Side-chain substitutions in a minibinder against a YjeF C-terminal domain-containing protein

The target was a YjeF C-terminal domain-containing protein from Verrucomicrobiota.

Target sequence: MLRRCKGKRLLTPHPGEMKRLFRDEQQSRGKTATKFCDRFPVTLLLKGSRTIIAERGRLLSYNTTGSPGMATGGMGDVLTGVCAALLGQGLSPYDAARVGAWLCGRAAEIAIFNGNQSERSLLPRDVLHHLGDAFKEL

Starting minibinder sequence: MDLENMTKEELIELMREKAREYERIEDNAPDDDEDAEEALREVFEFILEIIAEYFKKLQEERQQ

In silico complex, binder last:
Amino acid sequence: MLRRCKGKRLLTPHPGEMKRLFRDEQQSRGKTATKFCDRFPVTLLLKGSRTIIAERGRLLSYNTTGSPGMATGGMGDVLTGVCAALLGQGLSPYDAARVGAWLCGRAAEIAIFNGNQSERSLLPRDVLHHLGDAFKEL
Amino acid sequence: MDLENMTKEELIELMREKAREYERIEDNAPDDDEDAEEALREVFEFILEIIAEYFKKLQEERQQ
């Protein structure tokens, strides 16, 4: 459910995990993320059709990269791992979440557009294969 | 292998090599094979180390 990096407060729940943490089912995902971060001093990466990065005092950031094909088992672990690596390099939780989500989403797009994958065949290993390509675009 | 001494281009190529290794282990492993699961975790963690070093080099370049 919640993924935390030691000494840093970045949470990366799935939508289902988010519902168990925070019962706000009547609001948009953006409003839910804002309310969560108003109560808890954390950076939230809310996974979904478009990933939202939220933190008290910051504008909501909507990730612009990715594919519906990323909704598969194990993809969240790739995303969490990438974000953790960026935190370890000294990025703030907010920036680590934004950059990590962008990189994973871009790698997925490259795998589909320039690779041999479709949205229906995309696997976490395809994202791993194209992370370097995504990095080159930064 | 000393990642700190590798160029960004070498790190990208190493990342691709490790992603292929990950794929090979996944494709060839028996179901519920604990040794294969450990190997996959080790390769994944190494990929994360490569990512960290690559990003470190990017940050150093942008500070110049």

Every structure and every effect on binding described here was computed rather than measured.

Phenylalanine in place of Leu48, in the second helix of the starting binder, shifted predicted binding favorably. The leucine had rested against Gly81 of the target, and the aromatic ring kept that contact while reaching Val78 and Val82. The binder's Phe44 also came to lie against the target's Asp77. A glycine leaves a shallow hollow on the face of a helix, and the broader ring probably covered this one and its nonpolar rim more fully. The variant became the current lead.

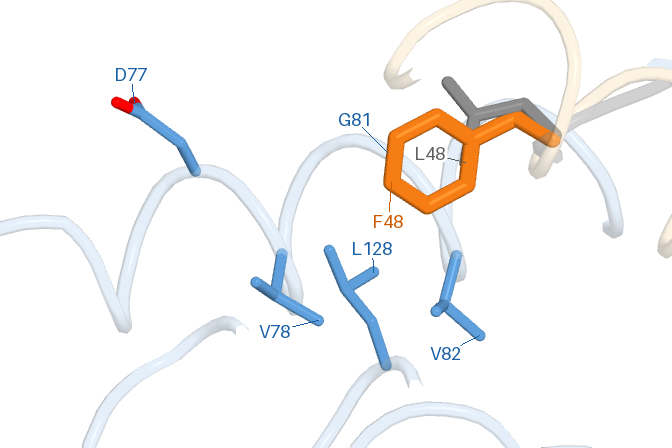
Phenylalanine in place of Leu48, with the old side chain in gray, the new one in orange, and target residues including Val78, Gly81 and Val82 in blue. Here and below, any dashes link polar atoms that lie close in one sampled model; the discussion ignores those that don't recur across predictions.

With isoleucine in place of Gln59, farther along the second helix, the binder was expected to bind less tightly. Both side chains only grazed the target's Gln89 and Leu91, so the contacts did not explain the decline. A polar residue may simply have suited this fringe position better. The current lead kept Gln59.

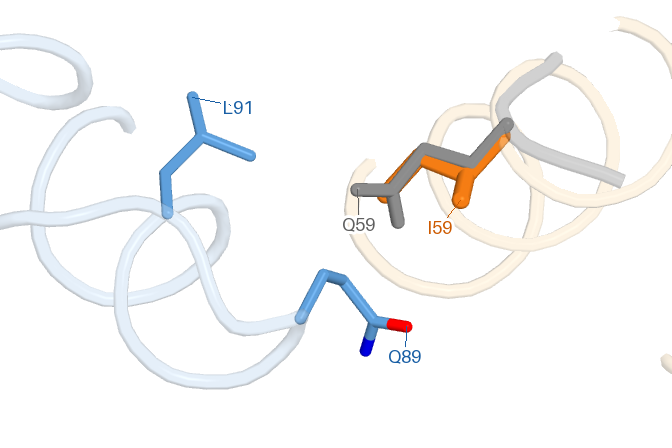
Isoleucine in place of Gln59, shown with Gln89 and Leu91 of the target.

On a quick computed assessment, valine in place of Ile47 seemed to hurt binding. From the second helix, isoleucine had pressed against the target's Leu128, which valine, shorter by one carbon, scarcely reached. A new contact between the binder's Ile51 and the target's Ala85 apparently did not make up for the looser nonpolar fit, and the substitution was dropped.

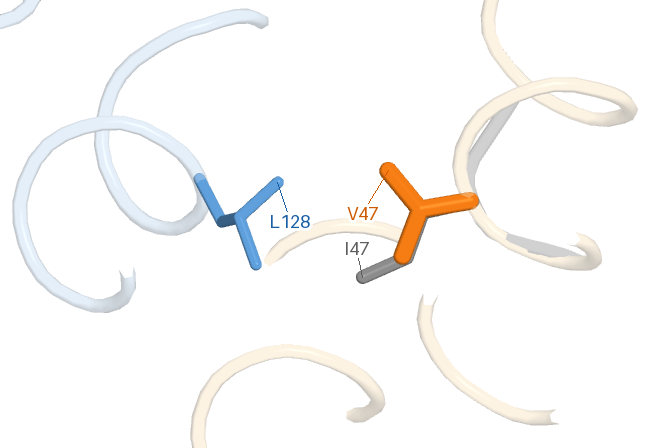
Valine in place of Ile47, beside the target's Leu128.

Modelling methionine in place of Glu26, in the binder's first helix, suggested far poorer binding. The glutamate had formed a salt bridge with the target's Arg125, a pairing that an uncharged methionine cannot make. The variant could not be placed reliably on the target, so loss of that attraction remained a likely cause with no new contacts to confirm it. Glu26 was retained.

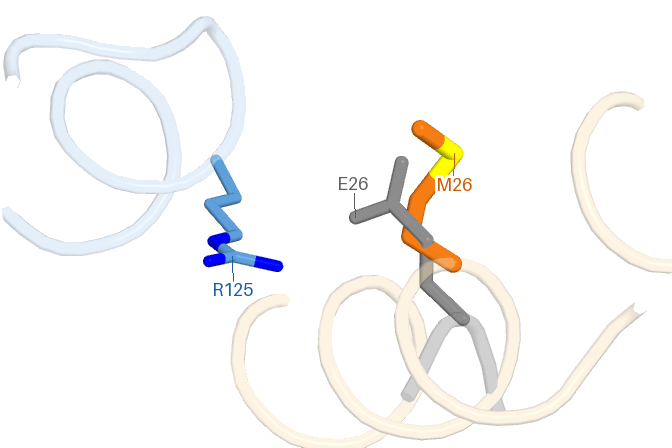
Methionine in place of Glu26, shown with the target's Arg125.

For the variant with glycine in place of Ala52, the predicted strength of binding grew. The alanine, in the second helix, had leaned on the target's Gln89, whereas glycine only brushed Gln89 and Ala85. Glycine usually costs a helix some stability, and the lighter contact offered no direct explanation, although removing the methyl group may have let the surfaces settle together more comfortably. Gly52 joined Phe48 in the current lead.

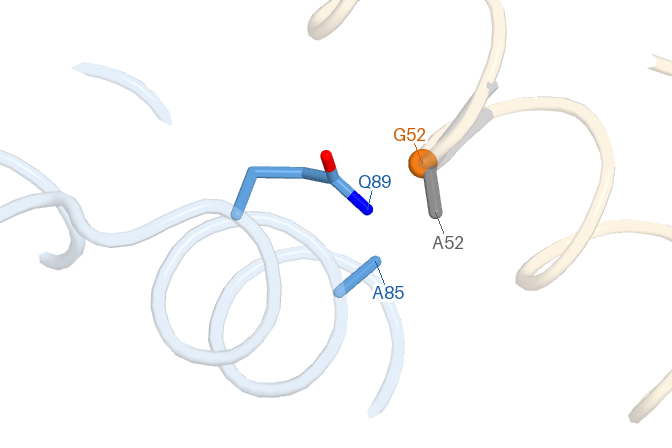
Glycine in place of Ala52, near Ala85 and Gln89 of the target.

Tryptophan in place of Phe55, when introduced into the second helix of the current lead, moved computed binding in a favorable direction. Phenylalanine had touched the target's Leu86, Gln89 and Leu91, and tryptophan preserved these contacts while extending to Val99. The larger indole ring presumably filled more of this mostly hydrophobic patch. Trp55 was carried forward.

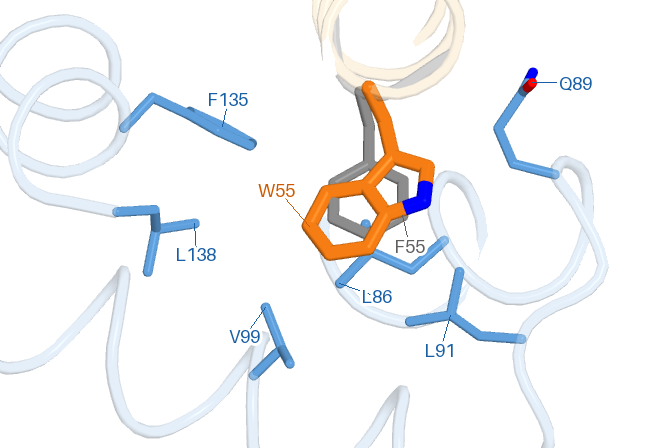
Tryptophan in place of Phe55, among target residues including Leu86, Gln89, Leu91 and Val99.

With valine in place of Ile51, the binder was expected to hold the target more tightly. Both residues sat against the target's Ala85 and Phe135, but after the substitution the binder's Phe48, a turn away on the second helix, also reached the target's Leu128. The trimming that had cost a close contact at position 47 cost none here, and perhaps gave the neighboring ring room to seat itself. Val51 entered the current lead.

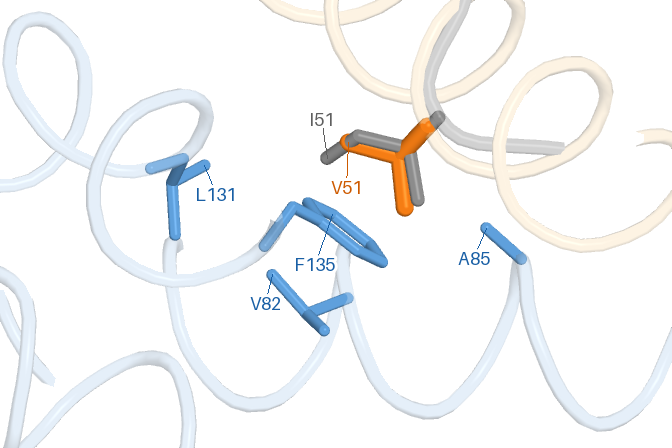
Valine in place of Ile51, with the target's Val82, Ala85, Leu131 and Phe135.

At the next step, leucine in place of Phe44 seemed neutral for predicted binding. The ring, on the second helix, had spanned the target's Asp77, Val78 and Leu128. Leucine touched only Leu128, and the binder's Phe48 lost its own contact with that residue. The wider reach of Phe44 thus appeared dispensable, and the result cast doubt on whether the Phe48 contact explained the preceding gain. The current lead was unchanged.

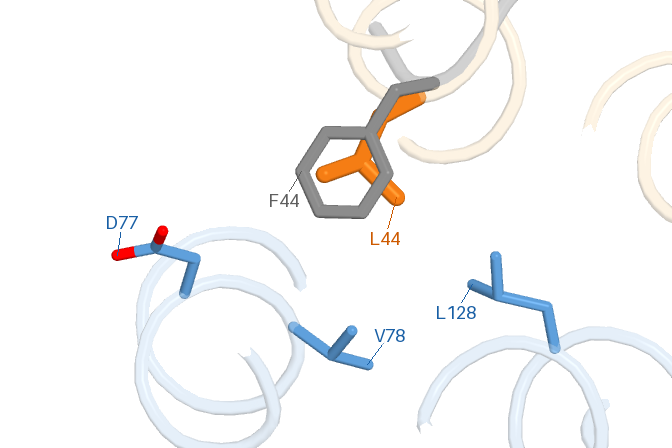
Leucine in place of Phe44, facing Asp77, Val78 and Leu128 of the target.

Calculations on arginine in place of Met15 pointed to much poorer binding. In the current lead, this first-helix methionine lay against the target's Phe135, a good match of flexible nonpolar chain and aromatic ring. No trustworthy arrangement of the complex emerged for the variant. A plausible reading was that a charged group, costly to remove from water, did not belong in this hydrophobic region. Met15 stayed.

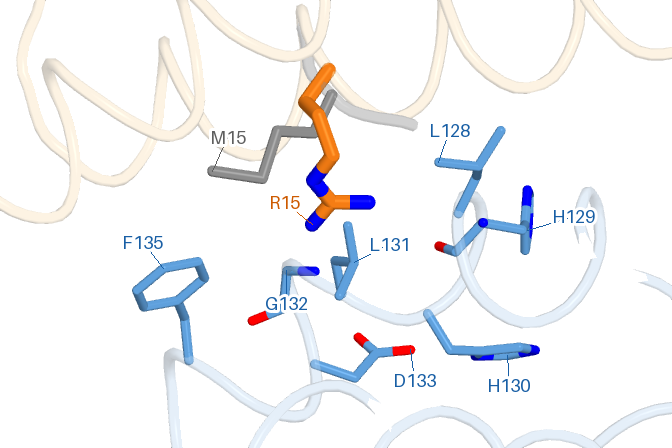
Arginine in place of Met15, with the variant laid onto the earlier design's pose near target residues including Leu131, Gly132 and Phe135.

For the variant with lysine in place of Phe44, the modelled strength of binding persisted. Lysine kept the contact with the target's Leu128, presumably through its hydrocarbon stem, but gave up those with Asp77 and Val78 and formed no salt bridge to the aspartate. Elsewhere, the binder's Met15 gained contact with the target's Gly132, while the backbone of the binder's Gly52 lost a hydrogen bond to the target's Gln89. The substitution was not adopted.

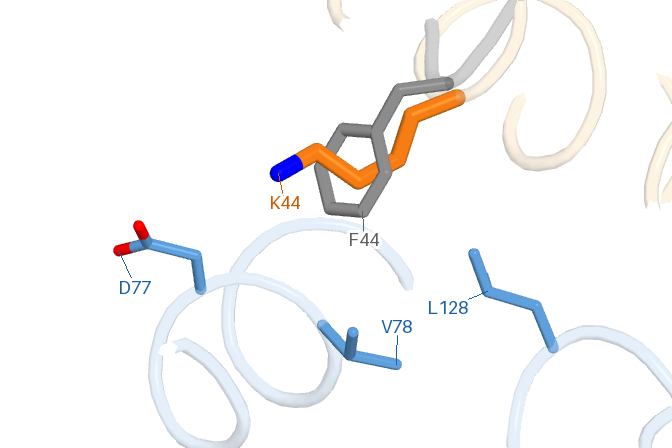
Lysine in place of Phe44, shown with the target's Asp77, Val78 and Leu128.

Tryptophan in place of Glu23, in the first helix of the current lead, shifted predicted binding sharply for the worse. The glutamate had both lain along the target's Arg125 and formed a salt bridge with it. Tryptophan still touched Arg125 and also met the target's His129, but the charge pairing was gone, and the binder's Arg20 lost its contact with His129. Crowding of this polar patch by the bulky ring, the missing charge, or both may have been responsible. Glu23 was kept.

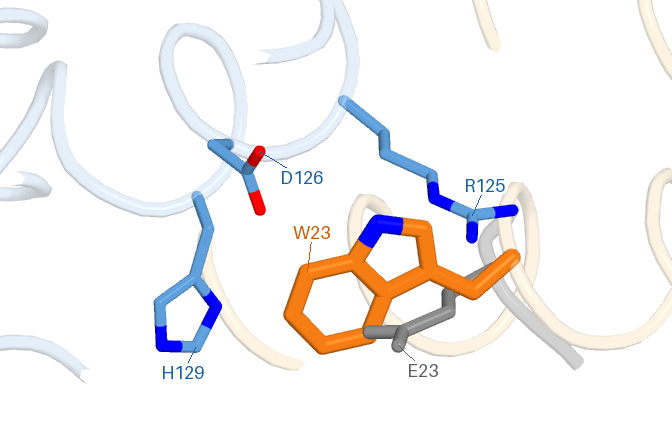
Tryptophan in place of Glu23, near the target's Arg125, Asp126 and His129.

With threonine in place of Tyr54, in the second helix, tighter binding was expected. The smaller residue still touched the target's Phe135, and the binder's Ile12 now reached that ring too, suggesting that the tyrosine had been bulkier than the site needed. Farther away, the binder's Glu23 exchanged its salt bridge with the target's Arg125 for a hydrogen bond to His129 and came near the like-charged Asp126. With such mixed changes, no single contact could be credited, but that salt bridge evidently was not essential. Thr54 became part of the current lead.

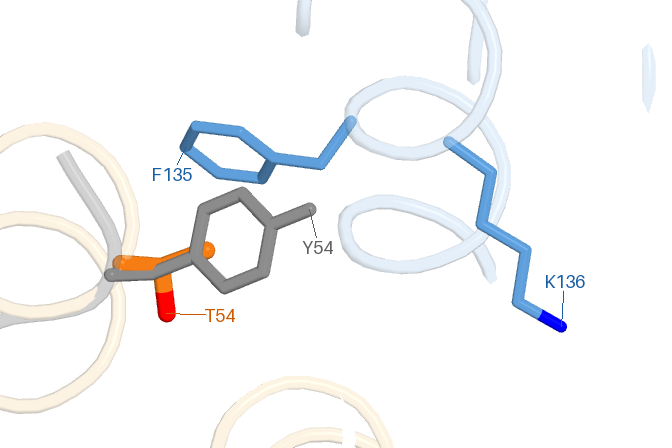
Threonine in place of Tyr54, beside Phe135 and Lys136 of the target.

A second look at leucine in place of Phe44, now alongside Thr54, again found predicted binding about level. As before, leucine held on to the target's Leu128 but not Asp77 or Val78, and the binder's Phe48 parted from Leu128. The binder's Glu23 lost both its hydrogen bond to the target's His129 and its unfavorable closeness to Asp126, changes that may have offset each other. Phe44 remained.

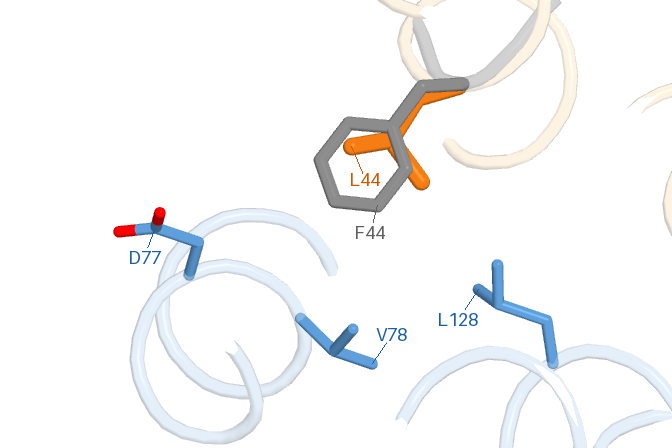
Leucine in place of Phe44, with target residues Asp77, Val78 and Leu128.

Modelling glutamine in place of Arg20 suggested essentially unchanged binding. Either residue, projecting from the first helix, rested on the target's His129, so this contact seemed to depend on a reasonably long side chain more than on a positive charge. The binder's Glu23 was no longer close to the target's Asp126, but that brought no evident benefit. The current lead kept Arg20.

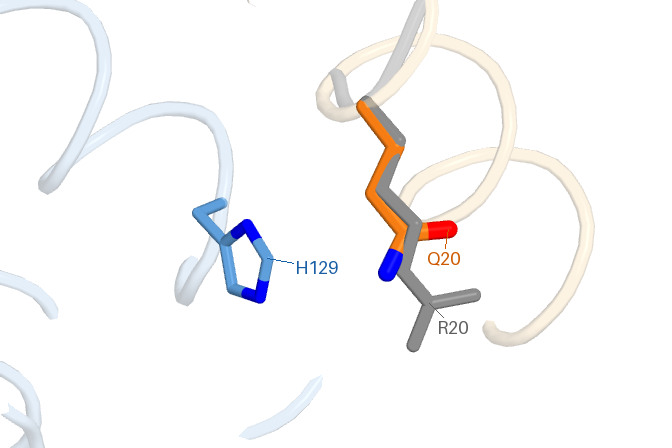
Glutamine in place of Arg20, next to the target's His129.

For the variant with tyrosine in place of Phe44, computed binding strength held steady. Tyrosine maintained contact with the target's Val78 and Leu128 but not Asp77, and the hydrogen bond from the binder's Glu23 to the target's His129 disappeared. Every residue tried at position 44 had reached Leu128, which may have been all that the position required. Tyrosine was not carried forward.

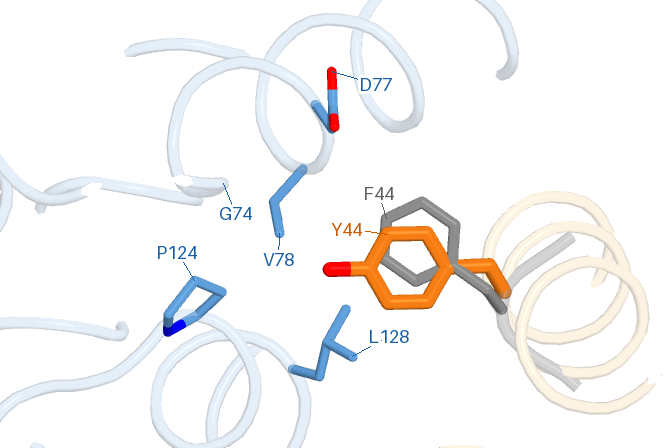
Tyrosine in place of Phe44, among target residues including Asp77, Val78 and Leu128.

Leucine in place of Glu53, in the second helix of the current lead, left predicted binding about where it was. Neither residue made more than glancing contact with the target's Gln89. The position probably lay too far outside the interface for either charge or hydrophobicity to matter, and Glu53 was retained.

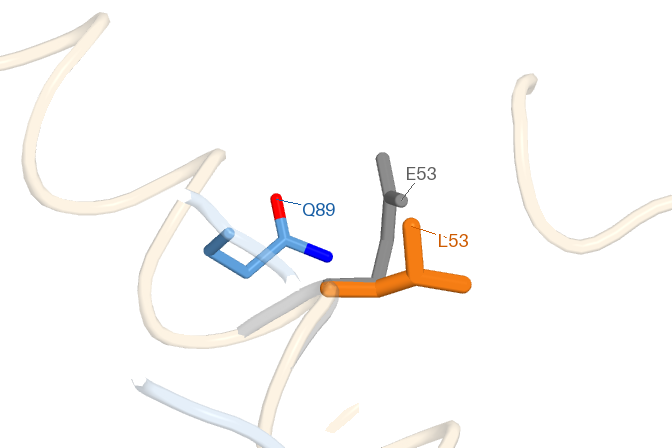
Leucine in place of Glu53, shown with the target's Gln89.

The best design overall carried Phe48, Val51, Gly52, Thr54 and Trp55, all in the second helix. It was predicted to bind far better than the starting design, and its interface was modelled with confidence.

Final minibinder sequence: MDLENMTKEELIELMREKAREYERIEDNAPDDDEDAEEALREVFEFIFEIVGETWKKLQEERQQ

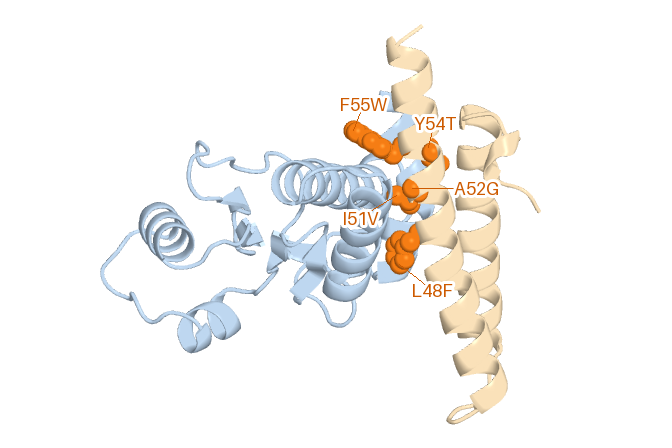
The whole final complex, with the target in pale blue, the binder in pale orange, and the side chains that differ from the start as orange spheres.

Against the target's hydrophobic face, the predictions favored a second helix that combined large aromatic residues with small neighbors. The binder's Phe48 covered the target's Val78, Gly81 and Val82, and its Trp55 met Leu86, Leu91, Val99 and Phe135. Between these rings, valine, glycine and threonine at binder positions 51, 52 and 54 fared better than the larger originals, whereas position 47 appeared to need the reach of isoleucine toward the target's Leu128. On the first helix, the predictions favored nonpolar Met15 against the target's Phe135, and acidic Glu23 and Glu26 near the target's Arg125. The binder's Arg16 and Asp27 also formed salt bridges, with the target's Asp133 and Arg125 respectively, but were never varied.

Binder positions 20, 44 and 53 tolerated the substitutions tried without gaining from them. The changes to avoid, by these predictions, were valine at 47, isoleucine at 59 and, above all, arginine in place of Met15 or a large nonpolar residue in place of Glu23 or Glu26.